Q: The target is the ribosomal processing cysteine protease Prp from Bacillota: MIKVSVSYRGSSILHLSITGHAMSAKRGQDLVCASVSSIATGALNALDRMVSKACDLTLVKGEDALIEIKVLENGNHDVQIILQTVLAQLETIENQYSKYIHIAKQEV

The starting antibody Fv is: VH: QVQLVQSGAEVKKPGASVKVSCKASGYTFTSSFINWVRQAPGQGLEWMGDIILSSGYTQYDKKFQGRVTMTRDTSISTAYMELSRLRSDDTAVYYCARELESKERPTGADVWGQGTTVTVSS VL: DIQMTQSPSFLSASVGDRVTITCRASQGIVRLLAWYQQKPEKAPKRLIYAADKLESGVPSRFSGSGSGTEFTLTISSLQPEDFATYYCQQYLGEPYTFGQGTKLEIK

The predicted pose of the binder on its target:
């Protein structure tokens, strides 16, 4: 089970994390893991390329891999565009594969 | 001092298997991954796969998927790489390399074994 | 897979020269790039990690720079013992691919 956690203040994303994408999943889970990994890696590159000092980025590999994006520059419009795009892509995956990925959202 | 000591040179026939060992000392074995990298004569470095030593979790390059098995024995701080159905183009020096585990990001391979020459010939 | 392309593949230079080796990734790798030195019949030795961080015990004439897709290794004043092959490696994602190598000869 892939778990996505998103923390908001108002309409602004402050924190996004992705955990639990393992390679040992069944066939449908393998496709979901590949899609989520591609989205997550793309997010890390976009943030580093366009807003390199605006976020704190964590990447831990392994069976229970962690990708974490912590917003440091609140109010940065480019950061929010990137993160909202990432979230929309993850929601698209969840809509088709809700048995394999879950997105939890919380107001802080 | 941190050290990785590999098993000795091997000569094999096509179709055989080889198992290379990599014994670690001077640090906490299970706080790391072992990367396996090979180098054919006159060629560059080729990553084959890695193993998380605490869990035994492995990832292989798809080029070797189905022919390579990476294992470890934590009681003797030793990692193993086994390559099956050997071909002449598997002739190479095989390296193990340590990657320290981090809670923040990949750290990359920092300490390498001396290498194990595997020759596959008829 | 992330492709790593080094240039030049071969470099000949004199003692005291400043040399620069470049490495290009087919997609962004943030700063997860290492540089290795390999002398004949020896294991690779890491010089640089995280694109620009010098390993302990590596001479300060070695330096690294870059992020994203473009990276450089610089030797500020070439010494006779720097004759070797140099490899970059990305470690953002598996497989951890290497560049094809740059063979540095000292004139």
């Amino acid at each position: 089970m892939i778990k996505v956690s998103v923390s908001y203040r108002g309409s602004s994303i402050l924190h996004l994390s992705i955990t639990g994408h393992a390679m040992s999943a069944k066939r449908g889970q393998d496709l979901v893991c590949a899609s989520v990994s591609s989205i997550a890696t793309g997010a890390l590159n976009a943030l580093d390329r366009m807003v390199s000092k605006a976020c704190d980025l964590t990447l831990v590999k392994g069976e229970d891999a962690l990708i974490e994006i912590k917003v440091l520059e609140n109010g940065n419009h480019d950061v929010q565009i990137i993160l909202q795009t990432v979230l929309a892509q993850l929601e698209t995956i969840e809509n088709q594969y809700s048995k394999y990925i879950h997105i939890a959202k919380q107001e802080v | 001092q941190v050290q990785l000591v590999q098993s000795g040179a091997e000569v094999k026939k096509p179709g055989a298997s080889v198992k290379v060992s990599c014994k670690a000392s001077g640090y906490t074995f299970t706080s790391s991954f072992i990367n396996w990298v090979r180098q054919a004569p006159g060629q560059g470095l080729e990553w084959m796969g890695d193993i998380i030593l605490s869990s035994g979790y492995t990832q292989y390059d798809k080029k070797f998927q189905g022919r390579v098995t990476m294992t470890r024995d934590t009681s003797i701080s030793t990692a193993y790489m086994e390559l099956s159905r050997l071909r002449s183009d598997d002739t190479a020096v095989y390296y193990c390399a340590r990657e320290l585990e981090s809670k923040e990001r990949p750290t990359g391979a920092d300490v390498w074994g001396q290498g194990t020459t595997v020759t596959v010939s008829s | 897979d992330i492709q790593m392309t080094q240039s030049p593949s071969f470099l000949s230079a004199s003692v005291g020269d400043r040399v620069t080796i470049t490495c290009r990734a087919s997609q962004g790798i943030v700063r997860l790039l290492a540089w290795y030195q390999q002398k004949p019949e020896k294991a690779p030795k890491r010089l640089i990690y995280a694109a620009d961080k010098l390993e302990s015990g590596v001479p300060s004439r070695f330096s690294g720079s870059g992020s994203g897709t473009e990276f450089t290794l610089t030797i500020s004043s070439l010494q006779p013992e720097d004759f070797a092959t140099y490899y970059c490696q990305q470690y953002l994602g598996e497989p951890y691919t290497f560049g094809q190598g740059t063979k540095l000869e000292i004139k």

A: All structures and effects on binding here come from computed models of the complex, not from measurements.

Q: Numbering each chain sequentially, with H: for heavy, L: for light and no prefix for the target, what does L:p.Gly28Tyr do in CDR-L1?

A: The starting antibody has no reliable placement, so the glycine's partners are unknown. This mutant is inferior by the score and also lacks a clear pose, leaving the reason open.

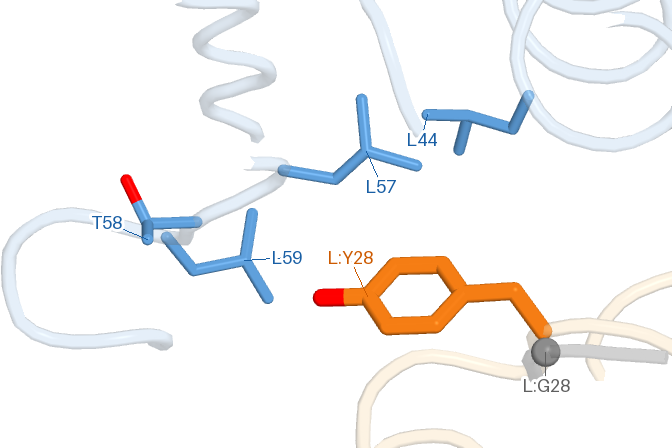
L:p.Gly28Tyr near Leu44 and Leu57, with the old binder overlaid on the new pose (old residue gray, new orange, target blue). Dashes in these pictures mark polar contacts in a single prediction; a bond that most other predictions lack is treated as absent in the text.

Q: What about H:p.Glu104Lys in CDR-H3?

A: The glutamate's contacts are likewise unknown. Predicted affinity increases greatly, and this becomes the parent sequence. The lysine forms a salt bridge with Asp56 and a hydrogen bond to Thr58, while its backbone pairs with that of Leu59. Reversing the charge probably replaces repulsion from this target strand with attraction.

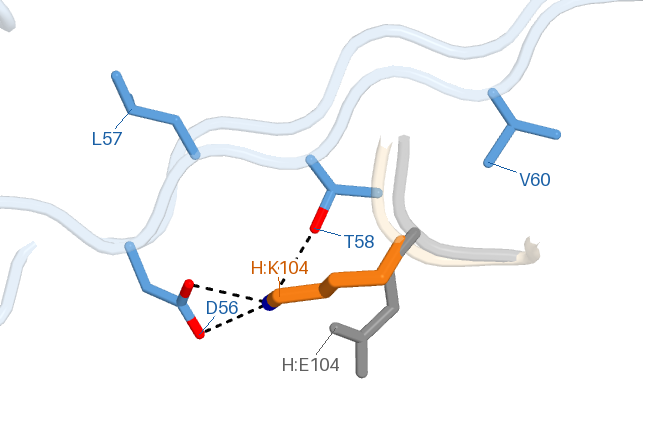
H:p.Glu104Lys beside Asp56 and Thr58.

Q: And H:p.Lys104Gln with L:p.Arg31Leu?

A: H:Lys104 holds that strand, and L:Arg31 pairs with Asp48 on a target helix. The mutant is far inferior by the score, with no dependable pose. Losing both positive charges plausibly explains it, though their shares cannot be separated.

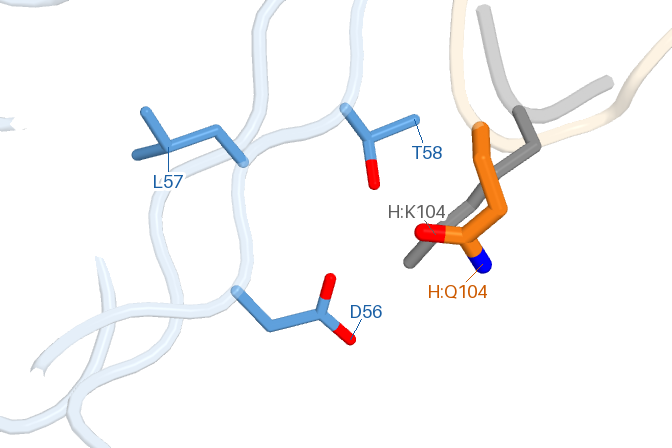
H:p.Lys104Gln beside Asp56 and Thr58.

Q: How does H:p.Glu99Trp fare?

A: H:Glu99, in CDR-H3, makes a salt bridge with Lys61. Predicted affinity decreases sharply, and the placement becomes uncertain. Tryptophan cannot balance the lysine's charge and may be too bulky here.

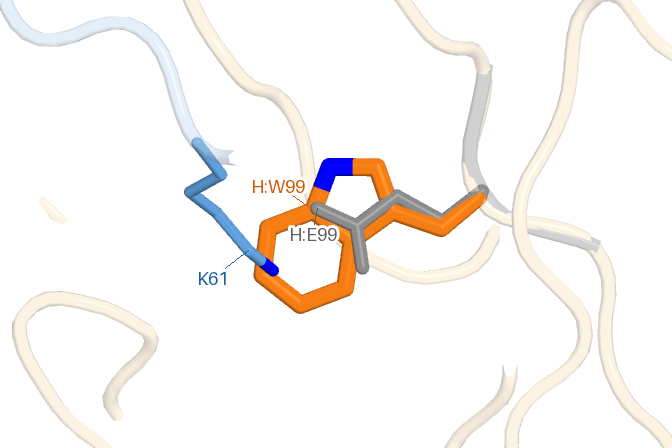
H:p.Glu99Trp overlaid on the parent's pose near Lys61.

Q: What happens with H:p.Pro106Met?

A: The proline rests against Leu59 and Lys61. By the score, the mutant is far inferior. Methionine keeps both contacts and adds Val60 and a backbone hydrogen bond with Leu59, but H:Lys104 loses its bond to Thr58. Proline's rigid ring may hold CDR-H3 in a useful shape.

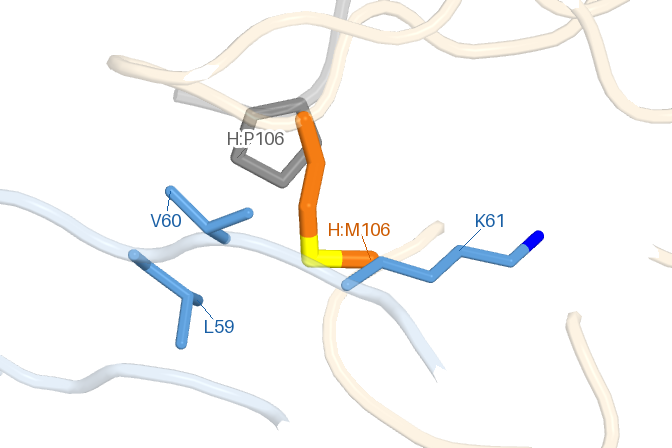
H:p.Pro106Met with Leu59, Val60 and Lys61.

Q: What of H:p.Ser102Glu plus H:p.Arg105Lys?

A: The serine grazes Val60, and the arginine hydrogen-bonds to the Leu57 backbone. Predicted affinity decreases. H:Glu102 finds no stable partner. H:Lys105 keeps the backbone bond and pairs with Asp56, while H:Lys104 loses Asp56 and Thr58, suggesting that the lysines compete for one acid.

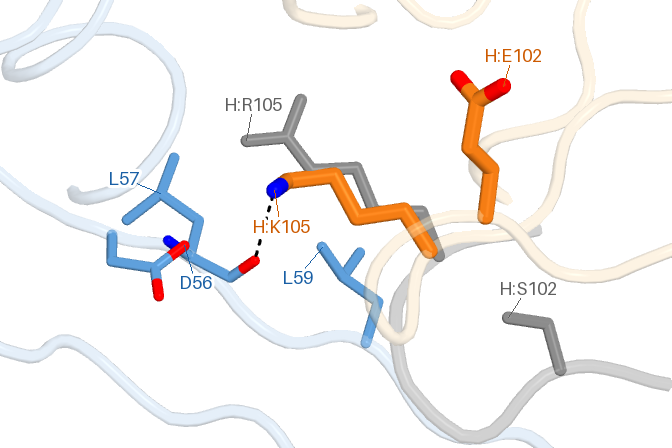
H:p.Ser102Glu and H:p.Arg105Lys with Asp56, Leu57 and Leu59.

Q: How about H:p.Ser102Leu, L:p.Val30Asn and L:p.Tyr96Glu together?

A: The serine hardly reaches Val60, but L:Val30 lies against Leu44, Asn45 and Asp48, and L:Tyr96 in CDR-L3 hydrogen-bonds to Lys61. The combination is far inferior by the score. No reliable pose emerges, so lost packing on the helix and Lys61 is only a possible cause.

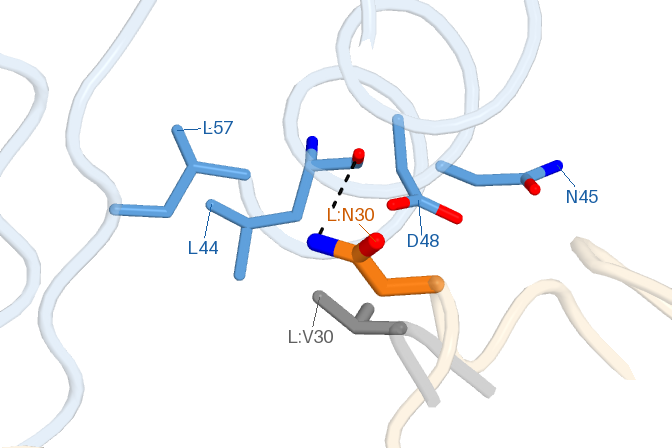
L:p.Val30Asn near Leu44, Asn45 and Asp48.

Q: What do L:p.Leu92Phe and L:p.Gly93Leu do in CDR-L3?

A: L:Leu92 only brushes Thr41 and Leu59, and L:Gly93 has no consistent contact. Predicted affinity increases, making this the parent sequence. Both new residues pack against Thr41, and the phenylalanine also covers Leu59. Larger hydrophobic groups seem to fill space between helix and strand, although L:Tyr96 loosens its hold on Lys61.

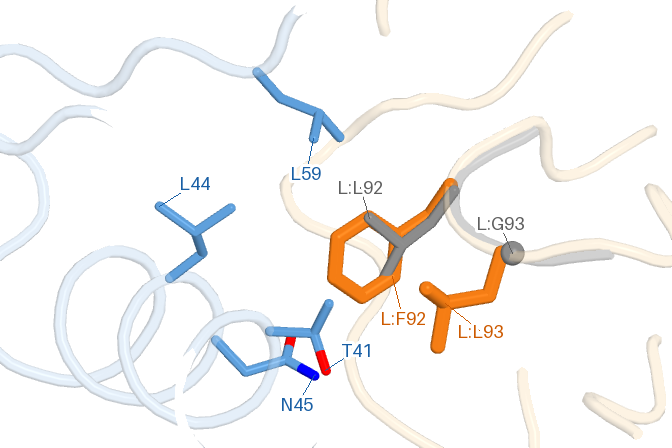
L:p.Leu92Phe and L:p.Gly93Leu with Thr41 and Leu59.

Q: And L:p.Val30Leu with L:p.Arg31Lys?

A: The valine now touches Leu44 and Asp48, and the arginine pairs with Asp48. Predicted affinity is about unchanged, so the parent sequence stays. Leucine adds Asn45, while L:Lys31 has no steady partner. L:Glu94 and L:Tyr96 engage Lys61 as H:Pro106 leaves it, so gains may offset losses.

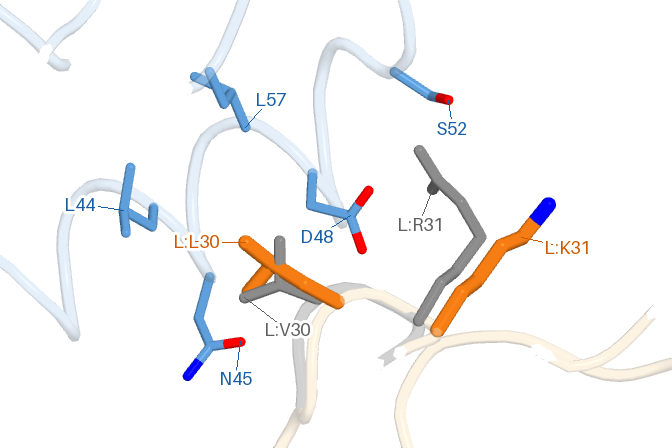
L:p.Val30Leu and L:p.Arg31Lys with Leu44, Asn45 and Asp48.

Q: What does L:p.Val30His give?

A: It replaces the same valine against Leu44 and Asp48, and predicted affinity decreases steeply. Histidine retains that packing and hydrogen-bonds to Asn45 and the Leu44 backbone, so its contacts do not explain the drop. Burying a polar ring may be costly.

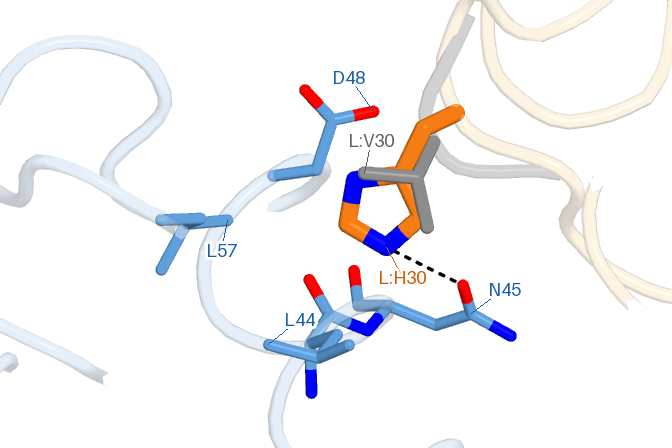
L:p.Val30His with Leu44, Asn45 and Asp48.

Q: How do H:p.Arg105Ile and H:p.Thr107Glu compare with the parent sequence?

A: The arginine bonds to the Leu57 backbone, while the threonine has no lasting contact. The mutant is roughly level by the score and is not kept. Isoleucine leans on Thr58, glutamate stays unengaged, and H:Asp50 loses its salt bridge to Lys61. Arginine thus appears replaceable here.

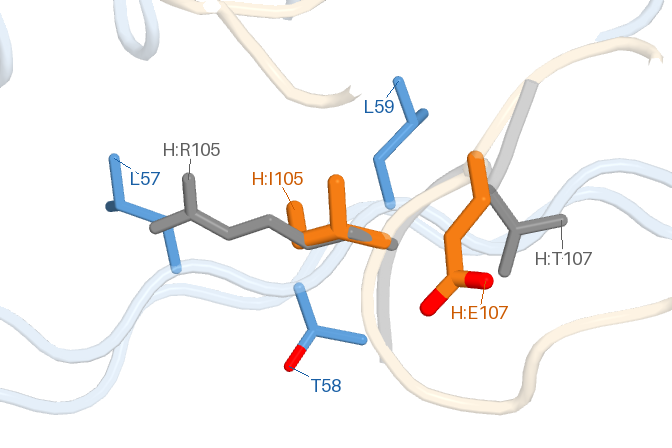
H:p.Arg105Ile and H:p.Thr107Glu with Leu57, Thr58 and Leu59.

Q: What about H:p.Glu99Asp with L:p.Gly28Gln?

A: The glutamate pairs with Lys61, and the glycine's backbone hydrogen-bonds to Asn45. Predicted affinity decreases greatly, with no trustworthy pose. Aspartate keeps the charge but may be too short, and the glutamine could also contribute.

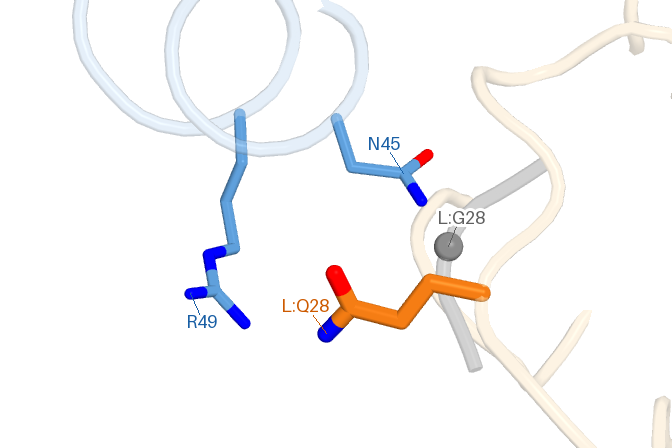
L:p.Gly28Gln near Asn45 and Arg49.

Q: And H:p.Lys104Asp, L:p.Gly28Gln and L:p.Tyr96Asp?

A: The lysine holds Asp56, Thr58 and Leu59, the glycine bonds to Asn45, and the tyrosine skims Lys61. This mutant is far inferior by the score and cannot be placed reliably. An acid facing Asp56 probably restores repulsion, though no change is isolated.

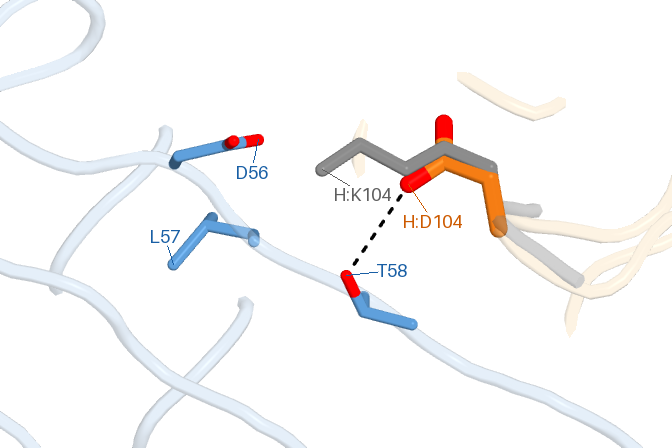
H:p.Lys104Asp near Asp56 and Thr58.

Q: What follows from H:p.Ser102Arg with L:p.Gly28Leu?

A: In the parent sequence, the serine grazes Val60 and the glycine bonds to Asn45. Predicted affinity decreases sharply. Arginine still only grazes Val60. Leucine keeps the backbone bond and packs against Asn45 and Arg49, but L:Leu93 leaves Thr41. Added bulk may shift the light chain, though either change could be responsible.

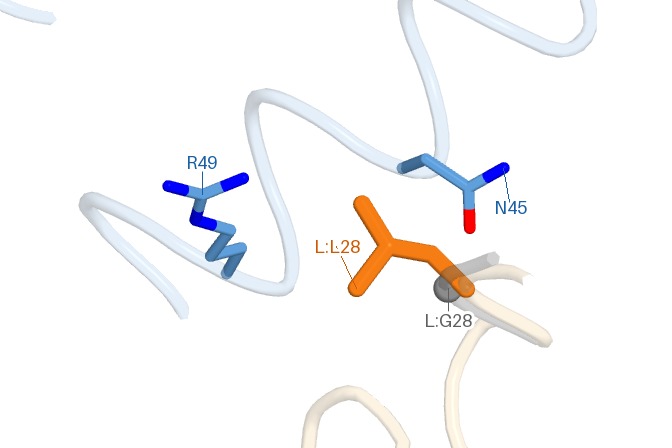
L:p.Gly28Leu with Asn45 and Arg49.

Q: How does L:p.Val30Leu do alone?

A: Compared with valine on Leu44 and Asp48, it is about equal by the score and is not kept. Leucine again adds Asn45, with the same exchange of partners around Lys61. Either aliphatic side chain seems to fit, and the earlier L:p.Arg31Lys therefore looks close to neutral.

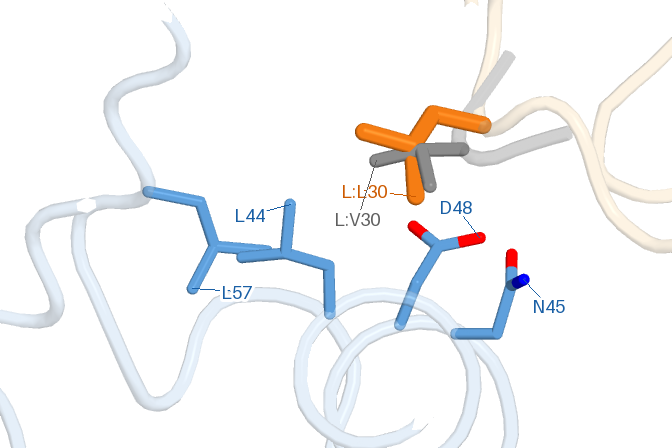
L:p.Val30Leu with Leu44, Asn45 and Asp48.

Q: What if L:p.Val30Leu comes with H:p.Ile52Arg and H:p.Arg105Phe?

A: The valine sits on the helix, H:Ile52 in CDR-H2 touches Gly62, and H:Arg105 bonds to the Leu57 backbone. The mutant is superior by the score and becomes the parent sequence. H:Arg52 forms a salt bridge with Glu63 in a target loop, H:Ser55 also bonds to Glu63, and H:Phe105 covers Leu57 and Leu59. L:Leu30 keeps the valine's contacts, L:Glu94 gains Lys61, and L:Arg31 loses its bridge to Asp48. Since the leucine alone is neutral, one or both heavy-chain changes probably supply the gain.

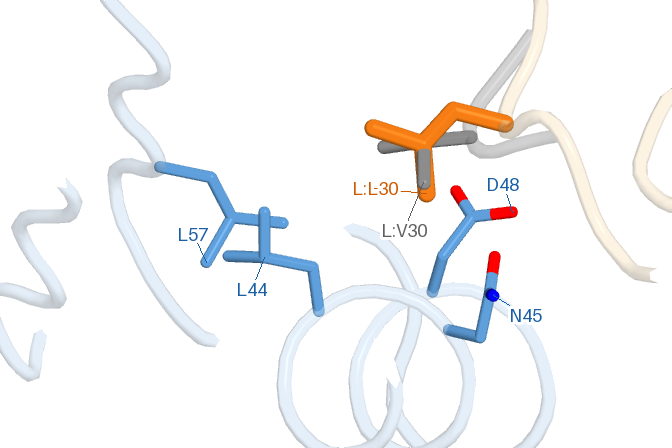
L:p.Val30Leu in the combined mutant, with Leu44 and Asp48.

Q: And H:p.Lys104His, L:p.Leu30Thr and L:p.Leu93Phe?

A: The lysine bonds along Asp56 to Leu59, L:Leu30 touches Leu44 and Asp48, and L:Leu93 touches Thr41. Predicted affinity decreases. Threonine and phenylalanine preserve the packing, but histidine offers Asp56 a hydrogen bond instead of a salt bridge, and L:Glu94 and L:Tyr96 lose their bonds to Lys61. Weaker charge pairing is a plausible cause.

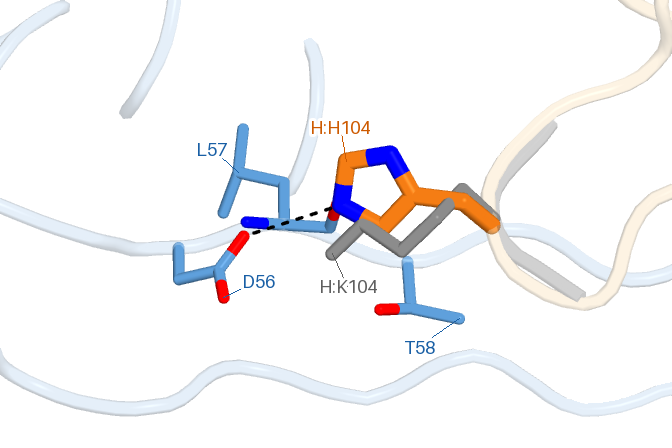
H:p.Lys104His with Asp56, Leu57 and Thr58.

Q: Which design ranks highest overall?

A: It carries H:p.Ile52Arg, H:p.Glu104Lys, H:p.Arg105Phe, L:p.Val30Leu, L:p.Leu92Phe and L:p.Gly93Leu. It is far superior to the start by the score, with a confidently modelled interface.

Its sequence is: VH: QVQLVQSGAEVKKPGASVKVSCKASGYTFTSSFINWVRQAPGQGLEWMGDIRLSSGYTQYDKKFQGRVTMTRDTSISTAYMELSRLRSDDTAVYYCARELESKKFPTGADVWGQGTTVTVSS VL: DIQMTQSPSFLSASVGDRVTITCRASQGILRLLAWYQQKPEKAPKRLIYAADKLESGVPSRFSGSGSGTEFTLTISSLQPEDFATYYCQQYFLEPYTFGQGTKLEIK

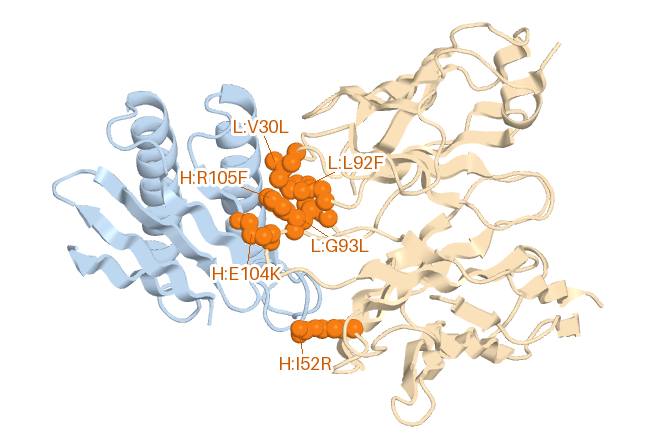
The whole complex, with the target pale blue, the binder pale orange and side chains differing from the start as orange spheres.

Q: What does this target want from a binder?

A: The predictions most clearly favor H:Lys104, a positive charge facing Asp56 with its backbone paired to Leu59, and rigid H:Pro106 nearby. They favor surrounding Lys61 with the acids H:Asp50, H:Glu99 and L:Glu94 and the aromatics H:Phe33 and L:Tyr96. On the helix, they prefer small L:Gly28 and aliphatic L:Val30 or L:Leu30. With support only from combined changes, they also favor basic H:Arg52 toward Glu63, aromatic H:Phe105 over the strand's leucines, and hydrophobic L:Phe92 and L:Leu93 against Thr41.

They disfavor an acid in place of H:Lys104, tryptophan for H:Glu99, methionine for H:Pro106, histidine for L:Val30 and probably any bulky replacement of L:Gly28. Extra contacts alone do not ensure higher predicted affinity.